# Exploring a minibinder for Spiroplasma deoxycytidylate deaminase

The target is deoxycytidylate deaminase from Spiroplasma.

Target sequence: MTKHRDDFISWDEYFMAIAELNAMRSKDPQTQVGCVVVNNLNKIISSGYNGFPRGISNDDYPWERNSSDEFQNKYPYIVHAEMNAIVSSRDDLSGCDIYTTLFPCHQCTKVIIQAGIRHVYFGSNKYDGTPDNIAAKKMLTDVNITFSQKPPIKVKLIKNL

Starting binder sequence: GVEEAEREMKKLIKLLKEKGVDVKELEEGMNKVIKLLREYPEKIEEVIDIDYKIDALGIILDFIQKGKLELAHDTLKGFLRHFYKKMKEKLSQ

Folding the sequences together gives this model.
Amino acid sequence: MTKHRDDFISWDEYFMAIAELNAMRSKDPQTQVGCVVVNNLNKIISSGYNGFPRGISNDDYPWERNSSDEFQNKYPYIVHAEMNAIVSSRDDLSGCDIYTTLFPCHQCTKVIIQAGIRHVYFGSNKYDGTPDNIAAKKMLTDVNITFSQKPPIKVKLIKNL
Amino acid sequence: GVEEAEREMKKLIKLLKEKGVDVKELEEGMNKVIKLLREYPEKIEEVIDIDYKIDALGIILDFIQKGKLELAHDTLKGFLRHFYKKMKEKLSQ
Repeated sequence: MTKHRDDFISWDEYFMAIAELNAMRSKDPQTQVGCVVVNNLNKIISSGYNGFPRGISNDDYPWERNSSDEFQNKYPYIVHAEMNAIVSSRDDLSGCDIYTTLFPCHQCTKVIIQAGIRHVYFGSNKYDGTPDNIAAKKMLTDVNITFSQKPPIKVKLIKNL
Repeated sequence: GVEEAEREMKKLIKLLKEKGVDVKELEEGMNKVIKLLREYPEKIEEVIDIDYKIDALGIILDFIQKGKLELAHDTLKGFLRHFYKKMKEKLSQ
């Protein structure tokens, strides 16, 4: 009797790797974030990465982060990966899970809650302990949305192979 | 103020310890934070919004009161690390 192979990747590894691949699409020079939204059948329903809003040229808007003129920084204009994934979906996301390369900011946490997402899986939490990060944890906890860190996944594109 | 922030951090760690949580890492992180708060209290109050930090400690207290002890421990650990890092950044400017 032929047995299945045992060295296949897990669903968590698969979805985190796809989120990392999505992050590679981001043109942000400092922080690249990617995510995927997955239903209870392990089907990817939507994906996203951080960037400027649809219709805006990435050549025309600023990628700076430390300008004294806030309108010359990216922050007033940038859309986070989670926002992009959720807003672009044509499907109901209720009961879905989200896999993201970076713990969601407190604004994206609001959108995750309103979309009906039930589980948040994240790779990195580099803003851990900030008041906004703590506020995000409070909101998720208060509505019984679970969140857990997954082991980091590195994705390498081996071209000319 | 910085004195209130010190009292609130000590209170949270005491509560976690009383509930059986291993607080060794938290005490280590708190001691580093308190050392800077006591050494540069006026400068820290000038460059860091201490009231905002105290509000965040209030959220961690809420986690403890709801019995979310592991969450409270991990969140306080992150808070202490971030607070220390922020003070070091601001004091070097």

Every structure and binding outcome described here comes from computational prediction rather than from experiment.

## Round 1: Leucine in place of Ile59, phenylalanine in place of Lys68

How does the starting binder fare with leucine in place of Ile59, in its fourth helix, and phenylalanine in place of Lys68, in the following loop?

Result: Predicted affinity decreases. Leu59 keeps isoleucine's contacts with the target's Ile134 and Lys138, but Phe68 only grazes target Thr141, which Lys68 rested against. Elsewhere, the binder's Ile60 reaches Ile134, and its Leu71 and Thr75 engage Lys137, while Phe79 loses Ile134 and His82 loses Gly129. Neither replacement can be blamed individually, and both are dropped.

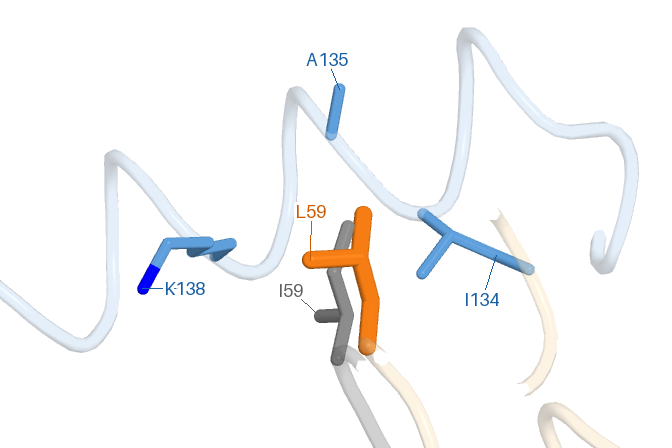
Leucine in place of Ile59 is shown beside target Ile134, Ala135 and Lys138, with the old side chain gray, the new one orange and target residues blue. Only one of the repeated predictions is pictured each time, with dashes for its possible hydrogen bonds; only those that persist from model to model count as bonds in the text.

## Round 2: Threonine in place of Lys53

What follows from threonine in place of Lys53, in the binder's fourth helix?

Result: The replacement is predicted to be tolerated, without a gain. Lys53 only brushes the target's Pro131, and the shorter threonine makes no lasting contact, so there is apparently little to lose. The starting design stands.

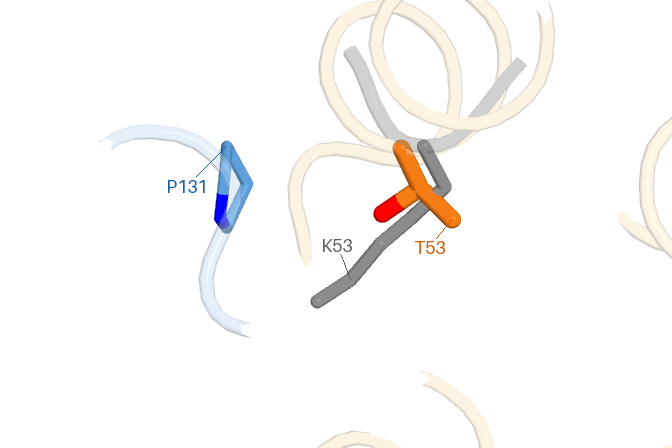
Threonine in place of Lys53 is shown with target Pro131.

## Round 3: Arginine in place of Phe63

How does the binder respond to arginine in place of Phe63, also in the fourth helix?

Result: It is far less likely to bind, by the model. Phe63 lies against the target's Lys137, Lys138 and Thr141, whereas the arginine variant yields no reliable bound arrangement. The ring probably covers the hydrocarbon stems of the lysines, and arginine would exchange that fit for a positive charge beside their own. Phe63 stays.

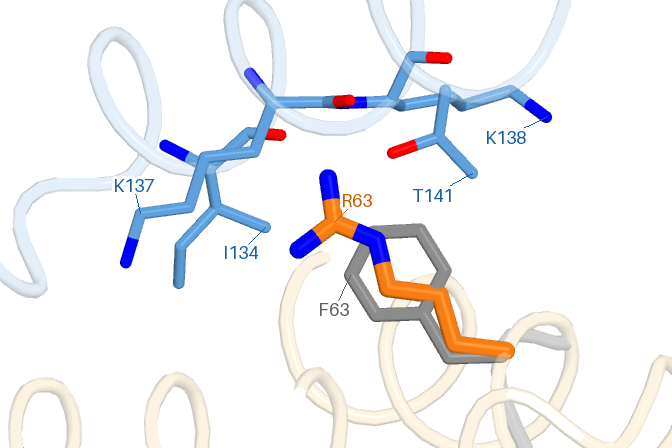
Arginine in place of Phe63 is laid onto the earlier design's pose, beside target Ile134, Lys137, Lys138 and Thr141.

## Round 4: Histidine in place of Phe79

What is the effect of histidine in place of Phe79, in the binder's fifth helix?

Result: Predicted affinity is essentially unchanged. Histidine preserves phenylalanine's contact with target Ile134 and adds a hydrogen bond to the backbone of Gly129. That bond may simply offset the cost of a more polar ring. The replacement is not adopted.

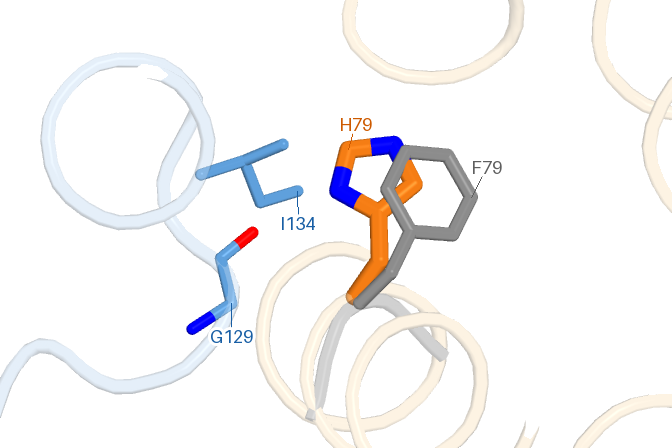
Histidine in place of Phe79 is shown with target Gly129 and Ile134.

## Round 5: Phenylalanine in place of Leu76, alanine in place of Gly78

What happens when the fifth helix carries phenylalanine in place of Leu76 and alanine in place of Gly78?

Result: The pair outperforms the starting design in silico. Binder position 76 has no persistent target contact with either side chain. Gly78 merely skims the target's loop residues Asp128 and Gly129, while Ala78 settles against Asp128. Alanine adds a methyl group and generally favors helices more than glycine does, but an indirect contribution from Phe76 cannot be excluded. Both are carried forward in the best design so far.

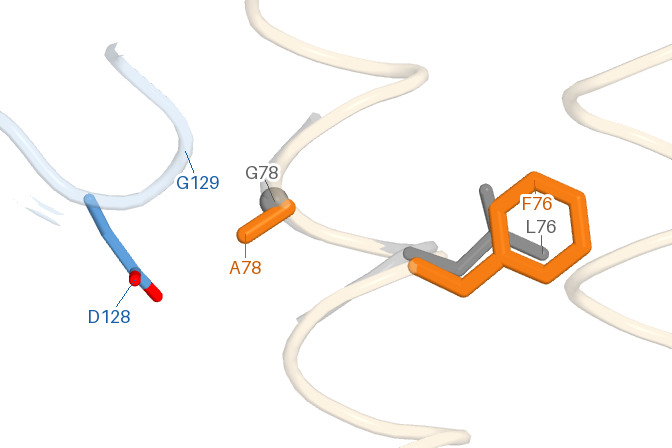
Alanine in place of Gly78 and phenylalanine in place of Leu76 are shown with target Asp128 and Gly129.

## Round 6: Glutamate in place of Asp62

How does glutamate in place of Asp62, in the fourth helix, compare with the best design so far?

Result: Predicted affinity increases. Both acids form a salt bridge with the target's Lys138 and sit near the like charge of its Asp142, so the contacts alone do not explain the gain. Glutamate's extra reach may ease the pairing, and it usually suits a helix better. Glu62 is kept.

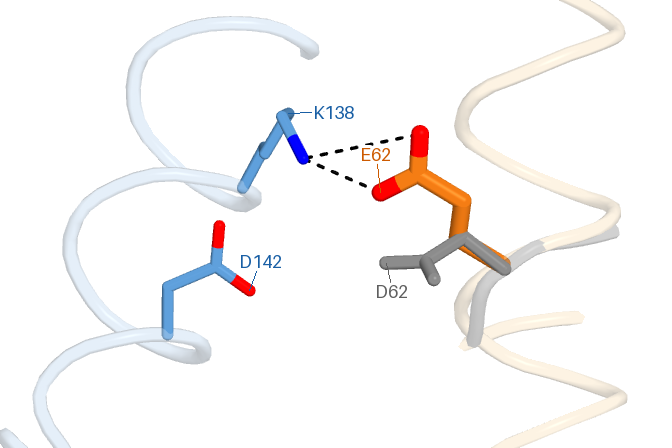
Glutamate in place of Asp62 is shown with target Lys138 and Asp142.

## Round 7: Isoleucine in place of Val21

What does isoleucine in place of Val21, in a binder loop, do?

Result: The variant runs level with the best design so far in silico. Neither side chain holds a contact with the target, which fits a neutral outcome for so conservative an exchange. Val21 remains.

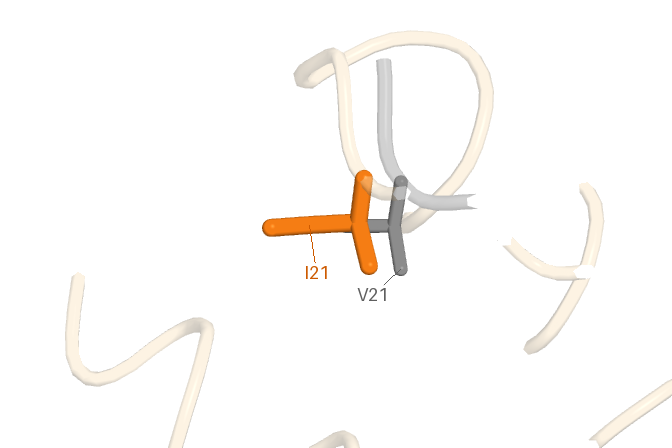
Isoleucine in place of Val21 is shown, with no target residue near enough to draw.

## Round 8: Threonine in place of Phe63

What comes of threonine in place of the binder's Phe63?

Result: This replacement is predicted to be severely damaging. Threonine maintains none of the ring's contacts with target Lys137, Lys138 and Thr141. Binder Ala56 picks up Pro131, Ile59 picks up Ala135, and Glu62 is no longer close to Asp142, yet these shifts do not compensate. Since threonine is uncharged, losing the broad nonpolar ring seems harmful in itself. Phe63 is retained.

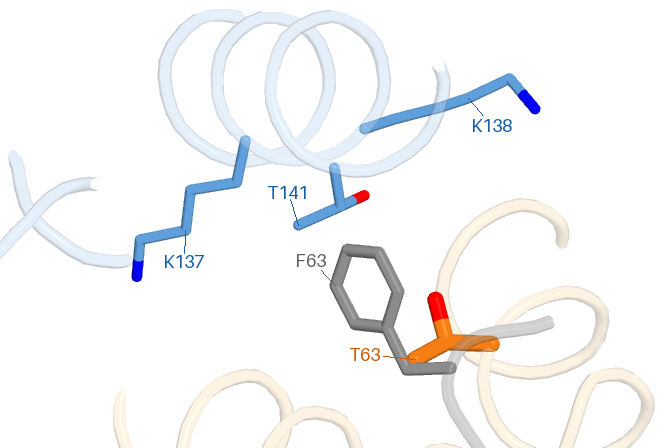
Threonine in place of Phe63 is shown with target Lys137, Lys138 and Thr141.

## Round 9: Valine in place of Ile59

Does valine in place of the binder's Ile59 alter the prediction?

Result: The binder is about as likely to bind as before, by the model. Valine is a carbon smaller but similarly branched and nonpolar, and it still nestles against target Ile134 and Lys138. The best design so far keeps isoleucine.

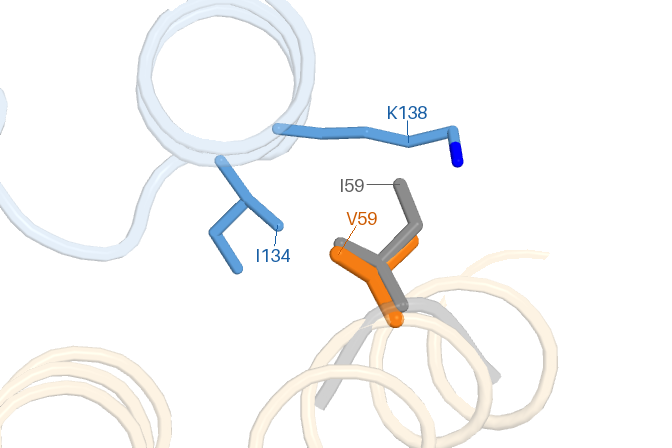
Valine in place of Ile59 is shown with target Ile134 and Lys138.

## Round 10: Glutamate in place of Tyr52, aspartate in place of Phe63

How does the design fare with glutamate in place of Tyr52 and aspartate in place of Phe63, both in the fourth helix?

Result: Predicted affinity decreases sharply, and the model cannot place the binder with confidence. Tyr52 had leaned on target Pro131 and hydrogen-bonded to Asp132, which a glutamate might repel. Aspartate could in principle attract the target lysines that Phe63 covered, but it lacks the ring's surface. Earlier rounds make position 63 a suspect, though the effects cannot be separated here. Both replacements are discarded.

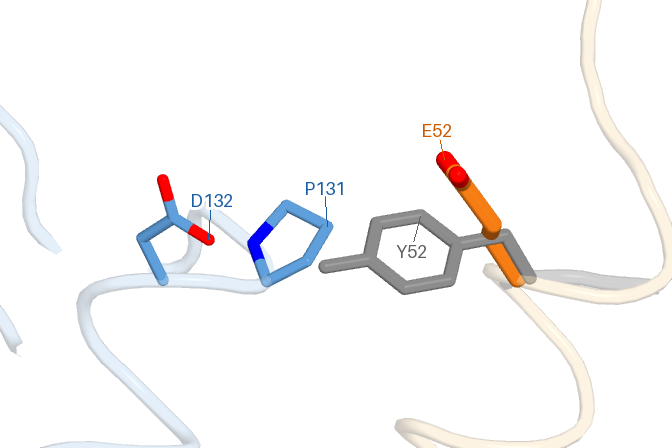
Glutamate in place of Tyr52 is laid onto the earlier design's pose, beside target Pro131 and Asp132.

## Round 11: Aspartate in place of Ile59

What is the outcome with aspartate in place of the binder's Ile59?

Result: The variant underperforms by a wide margin in silico. Isoleucine's fit against target Ile134 and Lys138 gives way to no dependable complex at all. Despite the nearby lysine, pressing a charged group against nonpolar Ile134 is probably costly, a reading consistent with valine being tolerated. Ile59 stays.

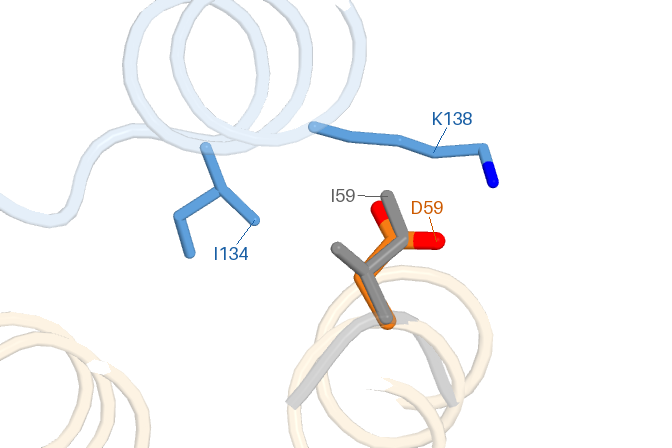
Aspartate in place of Ile59 is laid onto the earlier design's pose, beside target Ile134 and Lys138.

## Round 12: Tyrosine in place of Lys53

How does tyrosine in place of the binder's Lys53 affect the design?

Result: The change is predicted to be advantageous. Lysine's glancing touch on target Pro131 becomes a firm contact with tyrosine, and binder Ala56 now meets Pro131 too. Aromatic rings often stack well on proline, which could explain why tyrosine helps where threonine made no difference. Tyr53 joins the best design so far.

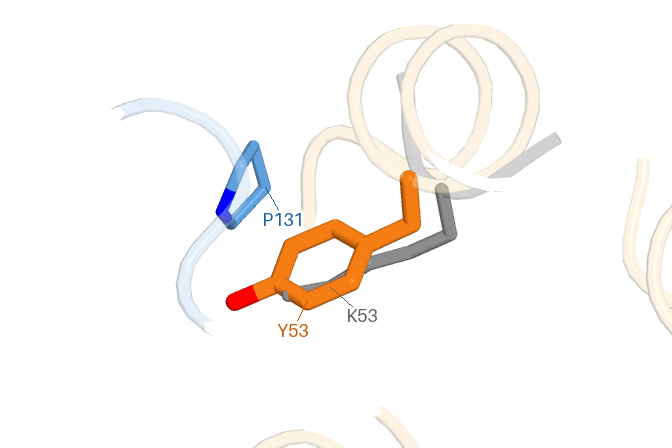
Tyrosine in place of Lys53 is shown with target Pro131.

## Round 13: Glutamine in place of Thr75

What does glutamine in place of Thr75, in the binder's fifth helix, bring about?

Result: Predicted affinity holds about steady. Threonine sits against target Ile134, while glutamine instead lies along Lys137 and hydrogen-bonds to it and to Asp128. Binder Ile59 also gains Ala135, and Ile60 gains Ile134. The additions bring no net benefit, perhaps because polar groups must give up water to form such bonds. Thr75 remains.

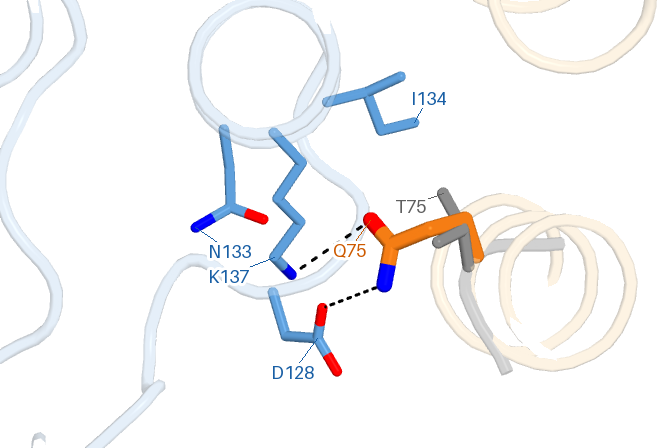
Glutamine in place of Thr75 is shown with target Asp128, Asn133, Ile134 and Lys137.

## Round 14: Glutamine in place of Glu62, methionine in place of Phe63

What happens with glutamine in place of Glu62 and methionine in place of Phe63, neighbors in the binder?

Result: The design is less likely to bind, by the model. Gln62 avoids the like-charge pairing with target Asp142 but reduces the salt bridge with Lys138 to a hydrogen bond. Where Phe63 pressed on Lys137 and Lys138, flexible Met63 only brushes them and Ile134. Binder Ile59 and Ile60 gain contacts with Ala135 and Ile134, respectively, without rescuing the design. Either replacement could be responsible, and neither is kept.

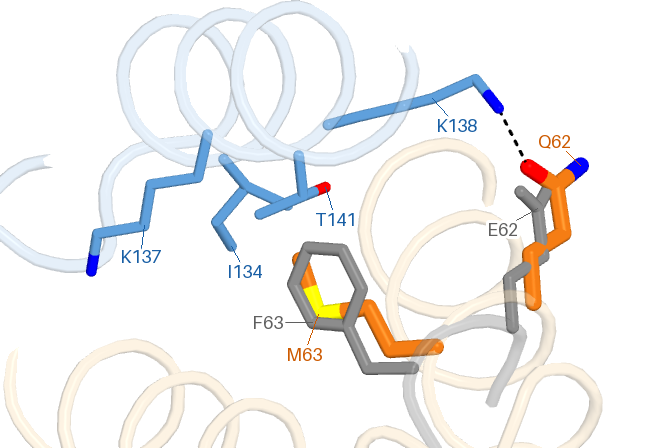
Methionine in place of Phe63 and glutamine in place of Glu62 are shown with target Ile134, Lys137, Lys138 and Thr141.

## Round 15: Valine in place of Tyr52

How does the binder do with valine in place of Tyr52?

Result: The exchange is predicted to be tolerated, with no clear advantage. Valine still touches target Pro131 but gives up tyrosine's packing and hydrogen bond with Asp132, suggesting that these are dispensable in this design. Tyr52 stays.

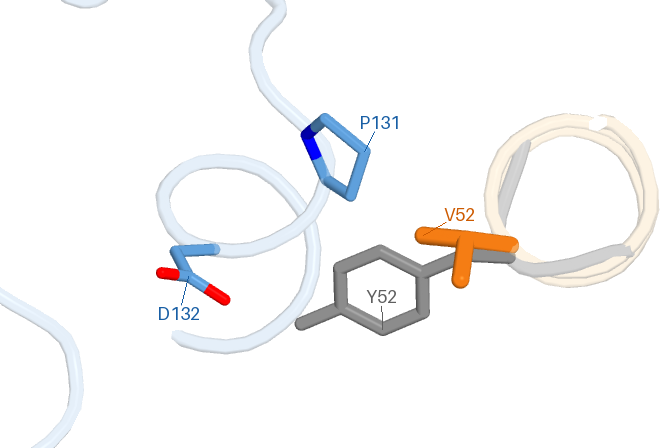
Valine in place of Tyr52 is shown with target Pro131 and Asp132.

## The best design overall

The design from round 12, carrying Tyr53, Glu62, Phe76 and Ala78, far outperforms the starting binder in silico, and its interface is predicted with confidence.

Final binder sequence: GVEEAEREMKKLIKLLKEKGVDVKELEEGMNKVIKLLREYPEKIEEVIDIDYYIDALGIILEFIQKGKLELAHDTFKAFLRHFYKKMKEKLSQ

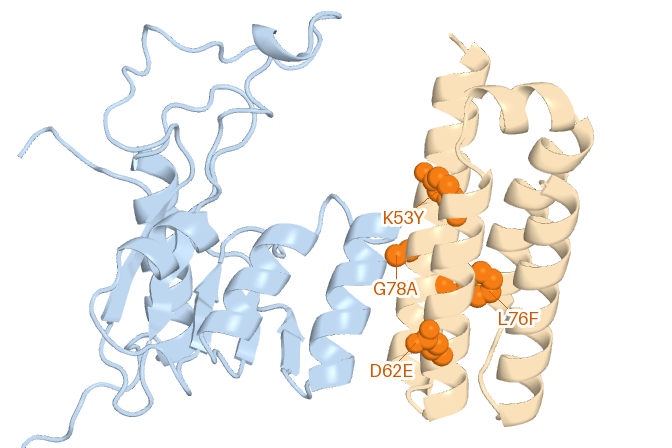
The whole final complex is shown with the target pale blue, the binder pale orange and the side chains that differ from the start as orange spheres.

## What this target wants from a binder

The predictions favor nonpolar cover over the target's helical surface around Ile134, Lys137 and Lys138. Binder position 63 does best with phenylalanine, and position 59 accepts isoleucine or valine. They also favor glutamate at 62, paired with target Lys138, and tyrosine at 53, against Pro131. Alanine at 78, against Asp128, is supported only in combination with Phe76.

Binder positions 52, 75 and 79 are more permissive, accepting valine, glutamine and histidine, respectively. Around this core, the binder's Lys66 pairs with target Asp142, Lys68 and Leu71 meet Thr141, Leu71 also reaches Phe147, and His82 rests on Gly129 and Thr130, although none of these positions is varied alone.

The predictions argue against aspartate at 59, against a small or charged side chain at 63, and against assuming that an extra hydrogen bond makes a better design.